# Side-chain replacements in a minibinder against Mini-ribonuclease 3

The target is Mini-ribonuclease 3 from Clostridia.

Target sequence: MEKSMMGFLENTELLTKEGVLSLSPLVLAFIGDAVYSLYIRTKIVAQKNQPVNFLHKETVKYVKAKAQAESVKRIYDLLSEEEKDIVRRGRNMKSNTTPKGVEVQAYRYATGFEALLGYLYLAGEFERLKNILELSVQVIEE

Starting binder sequence: DNAEMEIAQLIYKIIVLLIKVKESPNPSEEDVRELQSAIEELIEKAKENDNEEALEVARALQEQAQ

Computed backbone of the complex, before any changes:
Amino acid sequence: MEKSMMGFLENTELLTKEGVLSLSPLVLAFIGDAVYSLYIRTKIVAQKNQPVNFLHKETVKYVKAKAQAESVKRIYDLLSEEEKDIVRRGRNMKSNTTPKGVEVQAYRYATGFEALLGYLYLAGEFERLKNILELSVQVIEE
Amino acid sequence: DNAEMEIAQLIYKIIVLLIKVKESPNPSEEDVRELQSAIEELIEKAKENDNEEALEVARALQEQAQ
């Protein structure tokens, strides 16, 4: 199932790893937010006979900044040095868009998490992306 | 399928063009013009929809395109 969805998303152009790494962490995180949202929503919809308000509530449990921060903190030691660097770059972004009422540190970690997902997606690292997504969800479901 | 879809499609298009232009030793004038036009469109769309996140992304892409 996840491979089939990643196959659809694998219709990206032949982007070089160096080119993708050169992108701003904000650009990477924008892509990663979409990737994670799609993954989570597809997972929740696959659970039969769910009302729409349940779908919204369940999705938020995974995609909110605090949940993303928990996921990336828990998996951090499983990341390669390159992947850790991407997370750190996203965490260190200076942004005027931090939502009011969201803890700044949770938002920063969430940005790092999304930047990693965006990188893996754009760089075509789909097997690694799948593994990271699975681990990240397990953190929230335990 | 409206403003958020258009913004996402523009961002992806800009990413592809930006990397192509930056990695080419002699980028085509058409690609450079298309890149600049897409970034301008993104900025306009982000402002029209009060989308500060997309505007920050657009500014980052614009800086990288220079």

Nothing here comes from an experiment; the structures and the effects on binding are all computed predictions.

Candidate 1. Here's the deal with E56Y: it is predicted to bind worse than the starting design, which stays the reference (the best design so far). In binder helix 3, E56 rests against target L26, S95 and T97, and hydrogen-bonds to S95, T97 and the backbone of N96. Tyrosine keeps only the L26 contact. A bulky, uncharged ring is probably a poorer neighbor for this polar target loop than an acidic side chain.

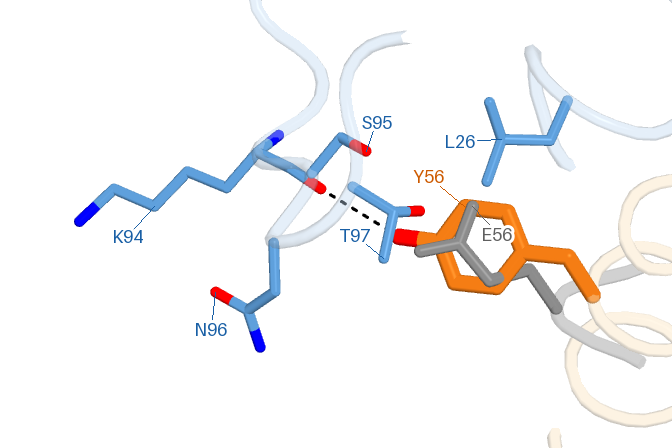
Binder E56Y beside target L26, S95, N96 and T97, with the old side chain in gray, the new one in orange and the target's residues in blue. In every panel, a dashed line is a polar contact in that particular model; only those that persist from model to model count as bonds in the text.

Candidate 2. In the A60D variant, the modelled interaction with the target is weakened. Binder A60, in helix 3, only grazes target S24 and V27. Aspartate adds a hydrogen bond to S24, and binder V57 picks up target L26. However, binder Q64 loses its hydrogen bonds to the backbone of target S22 and S24, along with its packing against target L23. The new bond seems to come at the expense of a more useful arrangement one helical turn away.

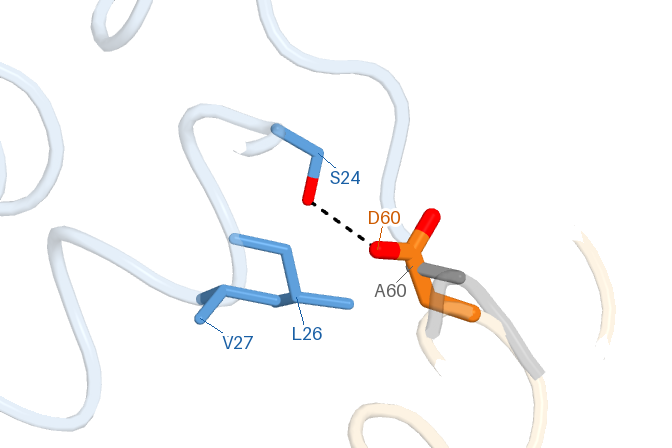
Binder A60D with target S24, L26 and V27.

Candidate 3. V57D is expected to leave the binder holding the target far less tightly. The helix 3 valine sits against target V27 and F30, and with aspartate there the prediction no longer settles on a reliable complex. That leaves no new contacts to inspect, but the likely problem is the cost of stripping water from a charged group and pressing it against hydrophobic side chains.

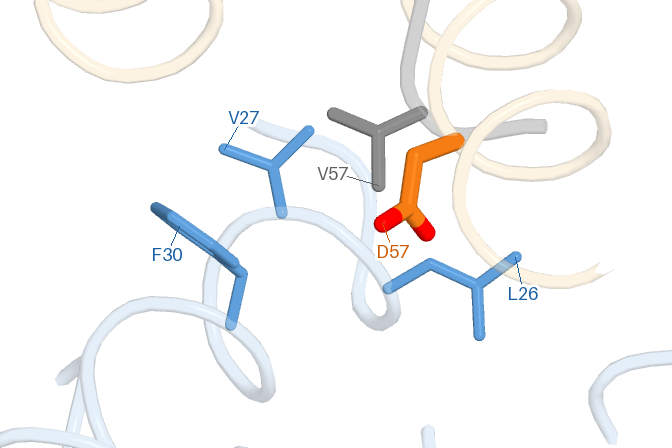
Binder V57D next to target L26, V27 and F30.

Candidate 4. For I11W, the predicted strength of binding shrinks sharply. Binder I11, in helix 1, leans on target F30, whereas the tryptophan variant cannot be placed on the target with confidence. Both side chains are hydrophobic, so size is the natural suspect: there may be no room for an indole beside the target's ring.

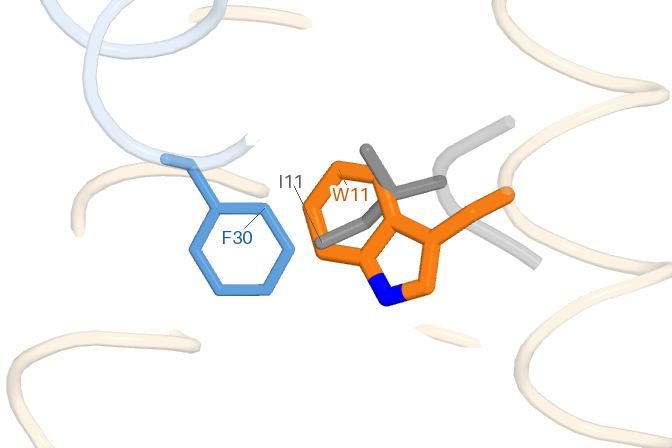
Binder I11W alongside target F30.

Candidate 5. Let's talk about E23L, which hurts computed binding badly. Binder E23, in helix 1, both touches and hydrogen-bonds to target T16. Leucine still touches the threonine, but its side chain has nothing to accept a hydrogen bond with. This suggests that the polar, charged end of the glutamate matters, and that packing alone is a poor substitute.

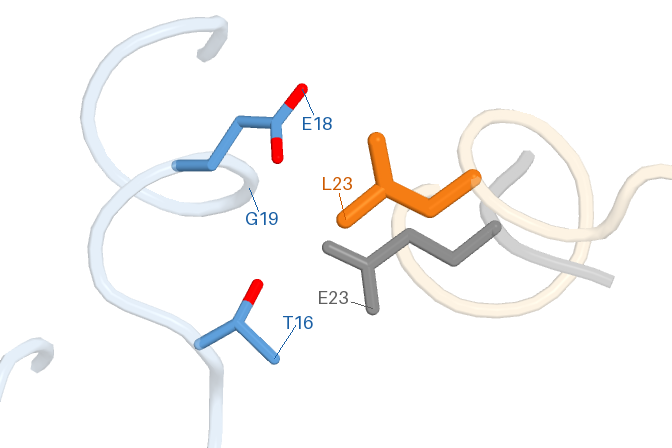
Binder E23L near target T16, E18 and G19.

Candidate 6. With E56D, predicted target engagement is comparable to that of the reference, which stays unchanged. The shorter aspartate merely brushes target L26 and gives up the glutamate's hydrogen bonds to target S95, N96 and T97. The contacts don't explain why this costs so little. Taken together with E56Y, it hints that keeping the negative charge, or avoiding bulk, matters more than those particular bonds.

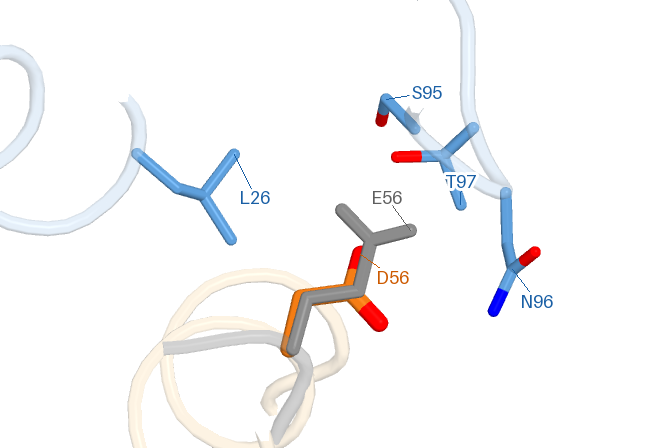
Binder E56D with target L26, S95, N96 and T97.

Candidate 7. The story with L61Y is that it is predicted to bind far worse. Binder L61, in helix 3, makes a hydrophobic contact with target V27, and with tyrosine no dependable bound arrangement emerges. A longer, rigid ring tipped with a hydroxyl probably cannot fit the space that leucine occupies.

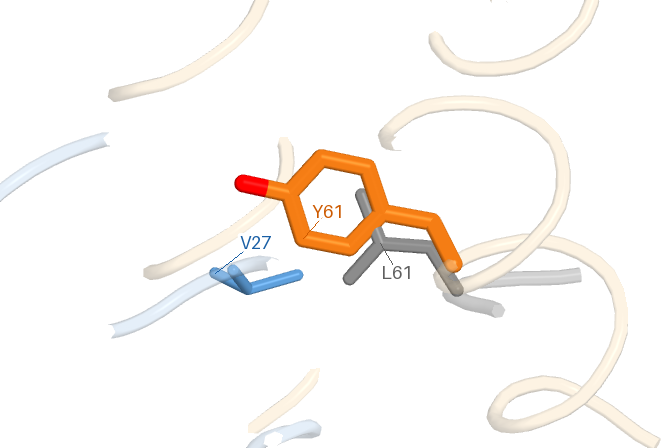
Binder L61Y beside target V27.

Candidate 8. In the I19V variant, the computed interaction is weaker. Binder I19, in helix 1, nestles among target L15, G19, V20 and L23. Valine, one carbon smaller, reaches only L15 and G19. It plausibly offers too little hydrophobic bulk for this nonpolar patch.

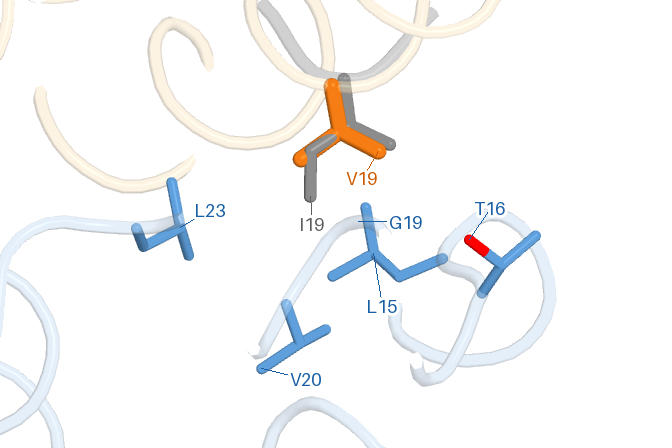
Binder I19V among target L15, G19, V20 and L23.

Candidate 9. Going by the prediction, E53R leaves the binder gripping the target more tightly. Binder E53, in helix 3, hardly reaches target F30 and T97. Arginine lies against target F30 and D33, hydrogen-bonds to the backbone of target A29, and forms salt bridges with target D33 and E114. The chemistry makes sense, since a negative charge near an acidic patch becomes a positive one, on a side chain long enough to lie along the aromatic ring. E53R is carried forward as the new reference.

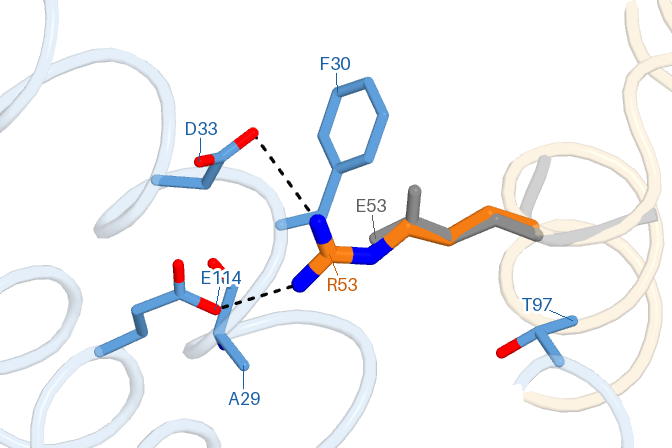
Binder E53R with target A29, F30, D33, T97 and E114.

Candidate 10. For I19L, the modelled strength of binding holds about level, and the reference keeps isoleucine. Of the isoleucine's contacts with target L15, G19, V20 and L23, leucine retains only G19. Elsewhere, binder I7 and A54 come into contact with target F30, while binder E23 loses its packing against target T16 and a hydrogen bond to the backbone of target G19. The gains may offset the losses, or it may be enough that leucine matches isoleucine in size and hydrophobicity.

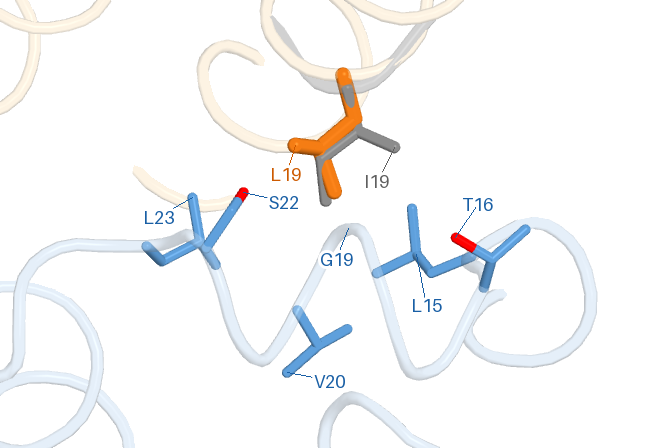
Binder I19L near target L15, T16, G19, V20 and L23.

Candidate 11. Now take E30S, which makes no appreciable difference to predicted binding and is not kept. This position is in binder helix 2, and neither glutamate nor serine makes lasting contact with the target. Removing a charge that has no partner across the interface would reasonably have little effect.

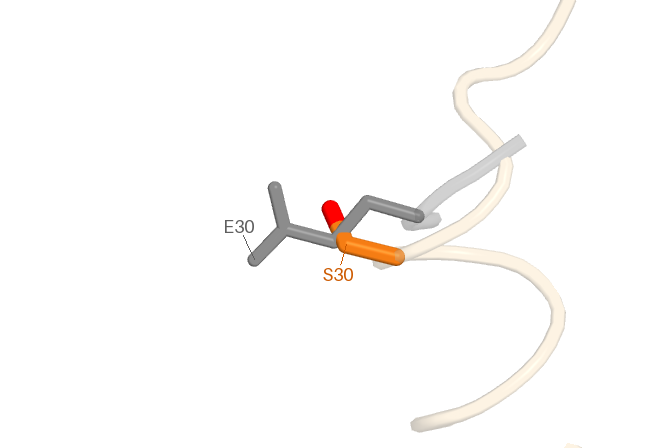
Binder E30S, with no target residue close enough to be drawn.

Candidate 12. With I19F, computed target engagement is reduced relative to the reference. Phenylalanine touches target L15, G19, V20 and L23 just as isoleucine does, but the surroundings shift. Binder I7 and V16 gain contacts with target F30 and N11, respectively, while binder E4 ends up near the like-charged target D33. Binder E23 loses its packing against target T16 and its bond to the backbone of target G19, and binder Q64 stops packing against target S24. The larger ring may nudge the whole binder into a less favorable position.

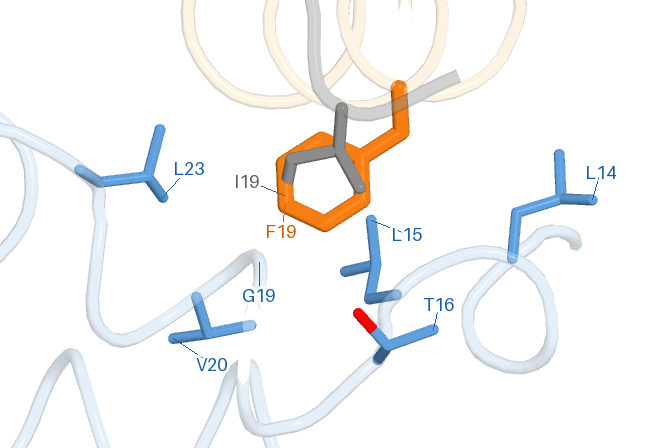
Binder I19F among target L15, T16, G19, V20 and L23.

Candidate 13. Here's how V57Y comes out: it is predicted to bind far worse. Where binder V57 fits against target V27 and F30, tyrosine yields no trustworthy model of the complex. Both a charged replacement and a large aromatic one fare badly here, which points to a tight site suited to a small hydrophobic side chain.

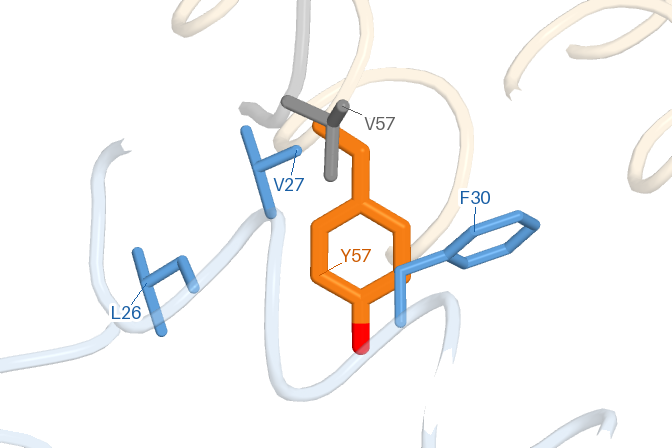
Binder V57Y next to target L26, V27 and F30.

Candidate 14. In the R53S variant, the predicted interaction weakens. Serine has no persistent target contact, so the binder loses the arginine's salt bridges to target D33 and E114, its packing against target F30 and D33, and its bond to the backbone of target A29. The benefit of E53R therefore seems to involve what arginine adds, beyond simply removing a negative charge.

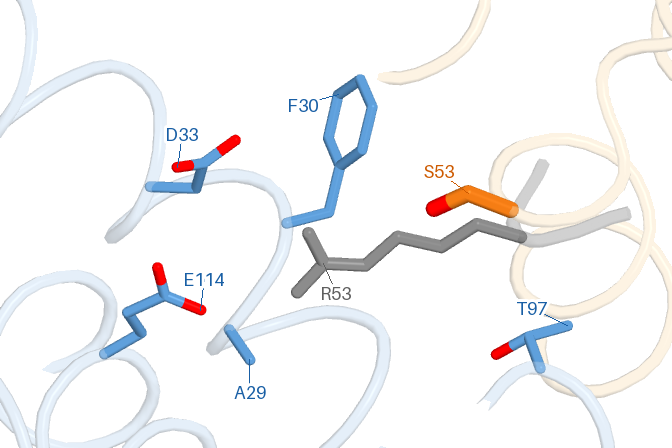
Binder R53S beside target A29, F30, D33 and E114.

Candidate 15. I11V is expected to leave the binder attached more tightly. Binder I11 contacts only target F30, while the smaller valine contacts both F30 and I31. Binder I7 and A54 also settle against target F30, and binder I15 reaches target L122. In exchange, binder E23 loses its bond to the backbone of target G19, and binder Q64 its packing against target S24. Trimming this side chain probably lets the helices seat more snugly, which also fits the poor result with tryptophan. I11V joins E53R in the reference.

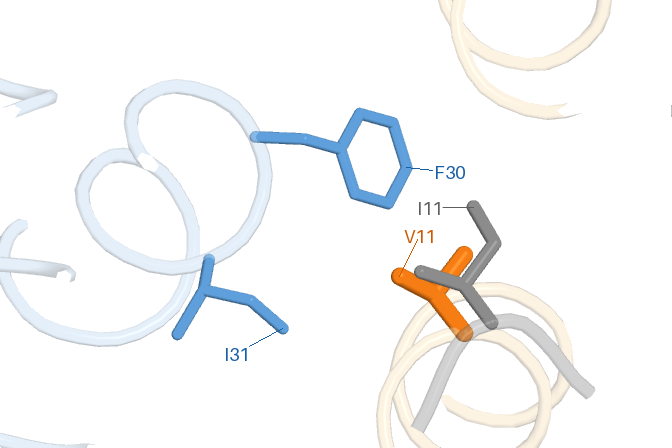
Binder I11V with target F30 and I31.

Candidate 16. For I19T, the computed strength of binding drops. In the current reference, binder I19 lies against target L15, G19 and V20, and threonine keeps only L15. It is branched like isoleucine, but it is smaller and carries a hydroxyl, and both differences likely count against it on this nonpolar surface.

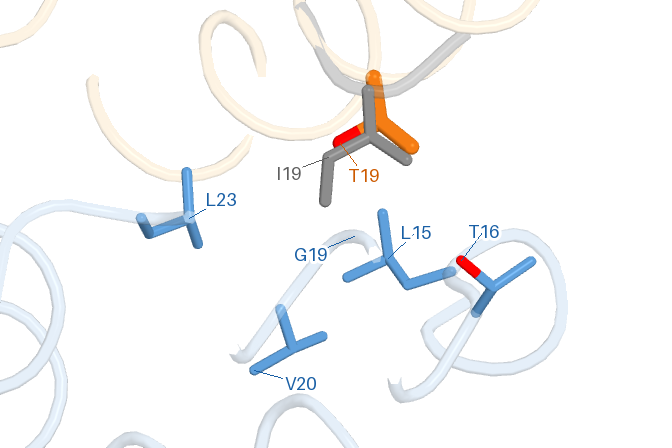
Binder I19T near target L15, G19, V20 and L23.

Candidate 17. Consider E52I, which leaves predicted binding essentially unchanged. Binder E52, in helix 3, only skims target T97, while isoleucine makes a fuller contact with it. A little extra packing against this polar loop apparently buys nothing noticeable, and the reference keeps its glutamate.

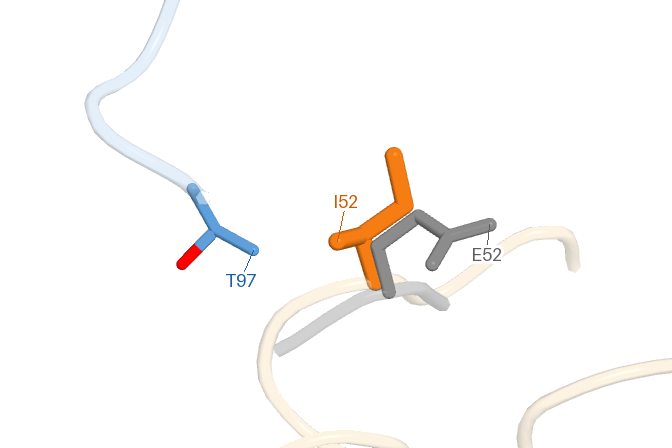
Binder E52I alongside target T97.

Candidate 18. With R53A, modelled target engagement falls below that of the reference. Binder R53 lies against target F30 and forms salt bridges with target D33 and E114, whereas alanine manages only a glancing contact with target T97. As with serine, a short neutral side chain seems to lack both the reach and the charge to use the acidic patch.

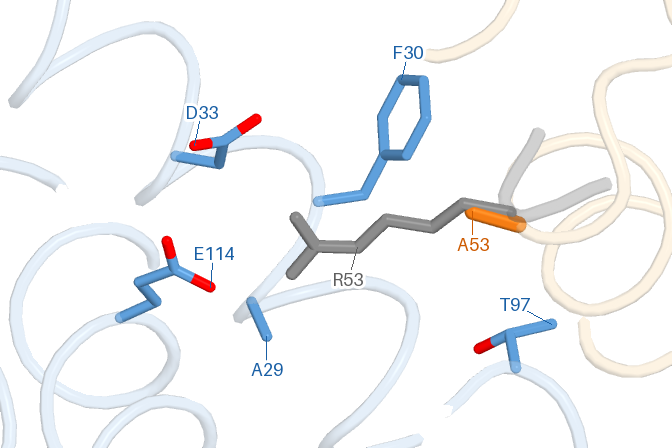
Binder R53A with target F30, D33, T97 and E114.

The best design overall is I11V/E53R. It is predicted to bind far better than the starting design, and its interface is modelled with confidence.

Final binder sequence: DNAEMEIAQLVYKIIVLLIKVKESPNPSEEDVRELQSAIEELIEKAKENDNERALEVARALQEQAQ

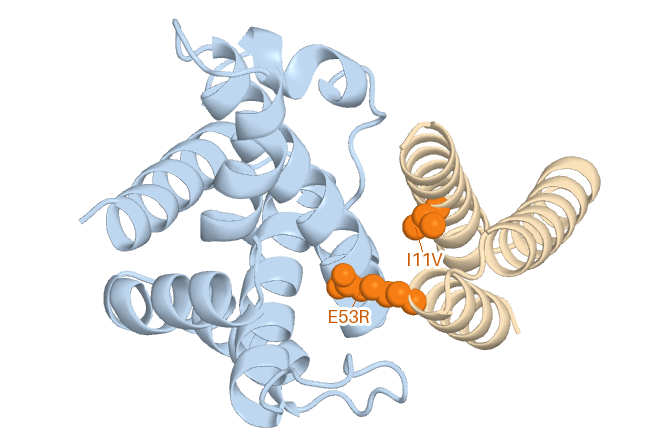
The whole final complex, with the target in pale blue, the binder in pale orange and the I11V/E53R side chains as orange spheres.

So what does this target want from a binder? The predictions favor a closely fitted hydrophobic face, built from helices 1 and 3, over target V27, F30 and I31. Binder I7, V11, A54 and V57 gather around target F30, while binder I15, V57 and L61 cover target V27. Binder Y12 and I15 extend the face to target L122, though neither is varied here. Among the residues tried, the predictions prefer valine at binder positions 11 and 57 and leucine at 61. Position 19 does best with a medium-sized aliphatic side chain, either isoleucine or leucine.

Around that face, the predictions favor polar groups matched to the target. That means arginine at binder position 53 to reach target D33 and E114, glutamate at 23 to hydrogen-bond with target T16, and either acidic residue at 56, near the target loop from S95 to T97. The bonds from binder Q64 to the backbone of target S22 and S24 also look worth preserving, although the evidence is indirect.

On the binder, the predictions argue against large aromatics at 11, 19, 56, 57 and 61, aspartate at 57 or 60, smaller side chains at 19, leucine at 23, and short neutral residues at 53. They also favor judging a replacement by the whole interface, because a new contact can come with the loss of others, and a smaller side chain can bring its neighbors onto the target.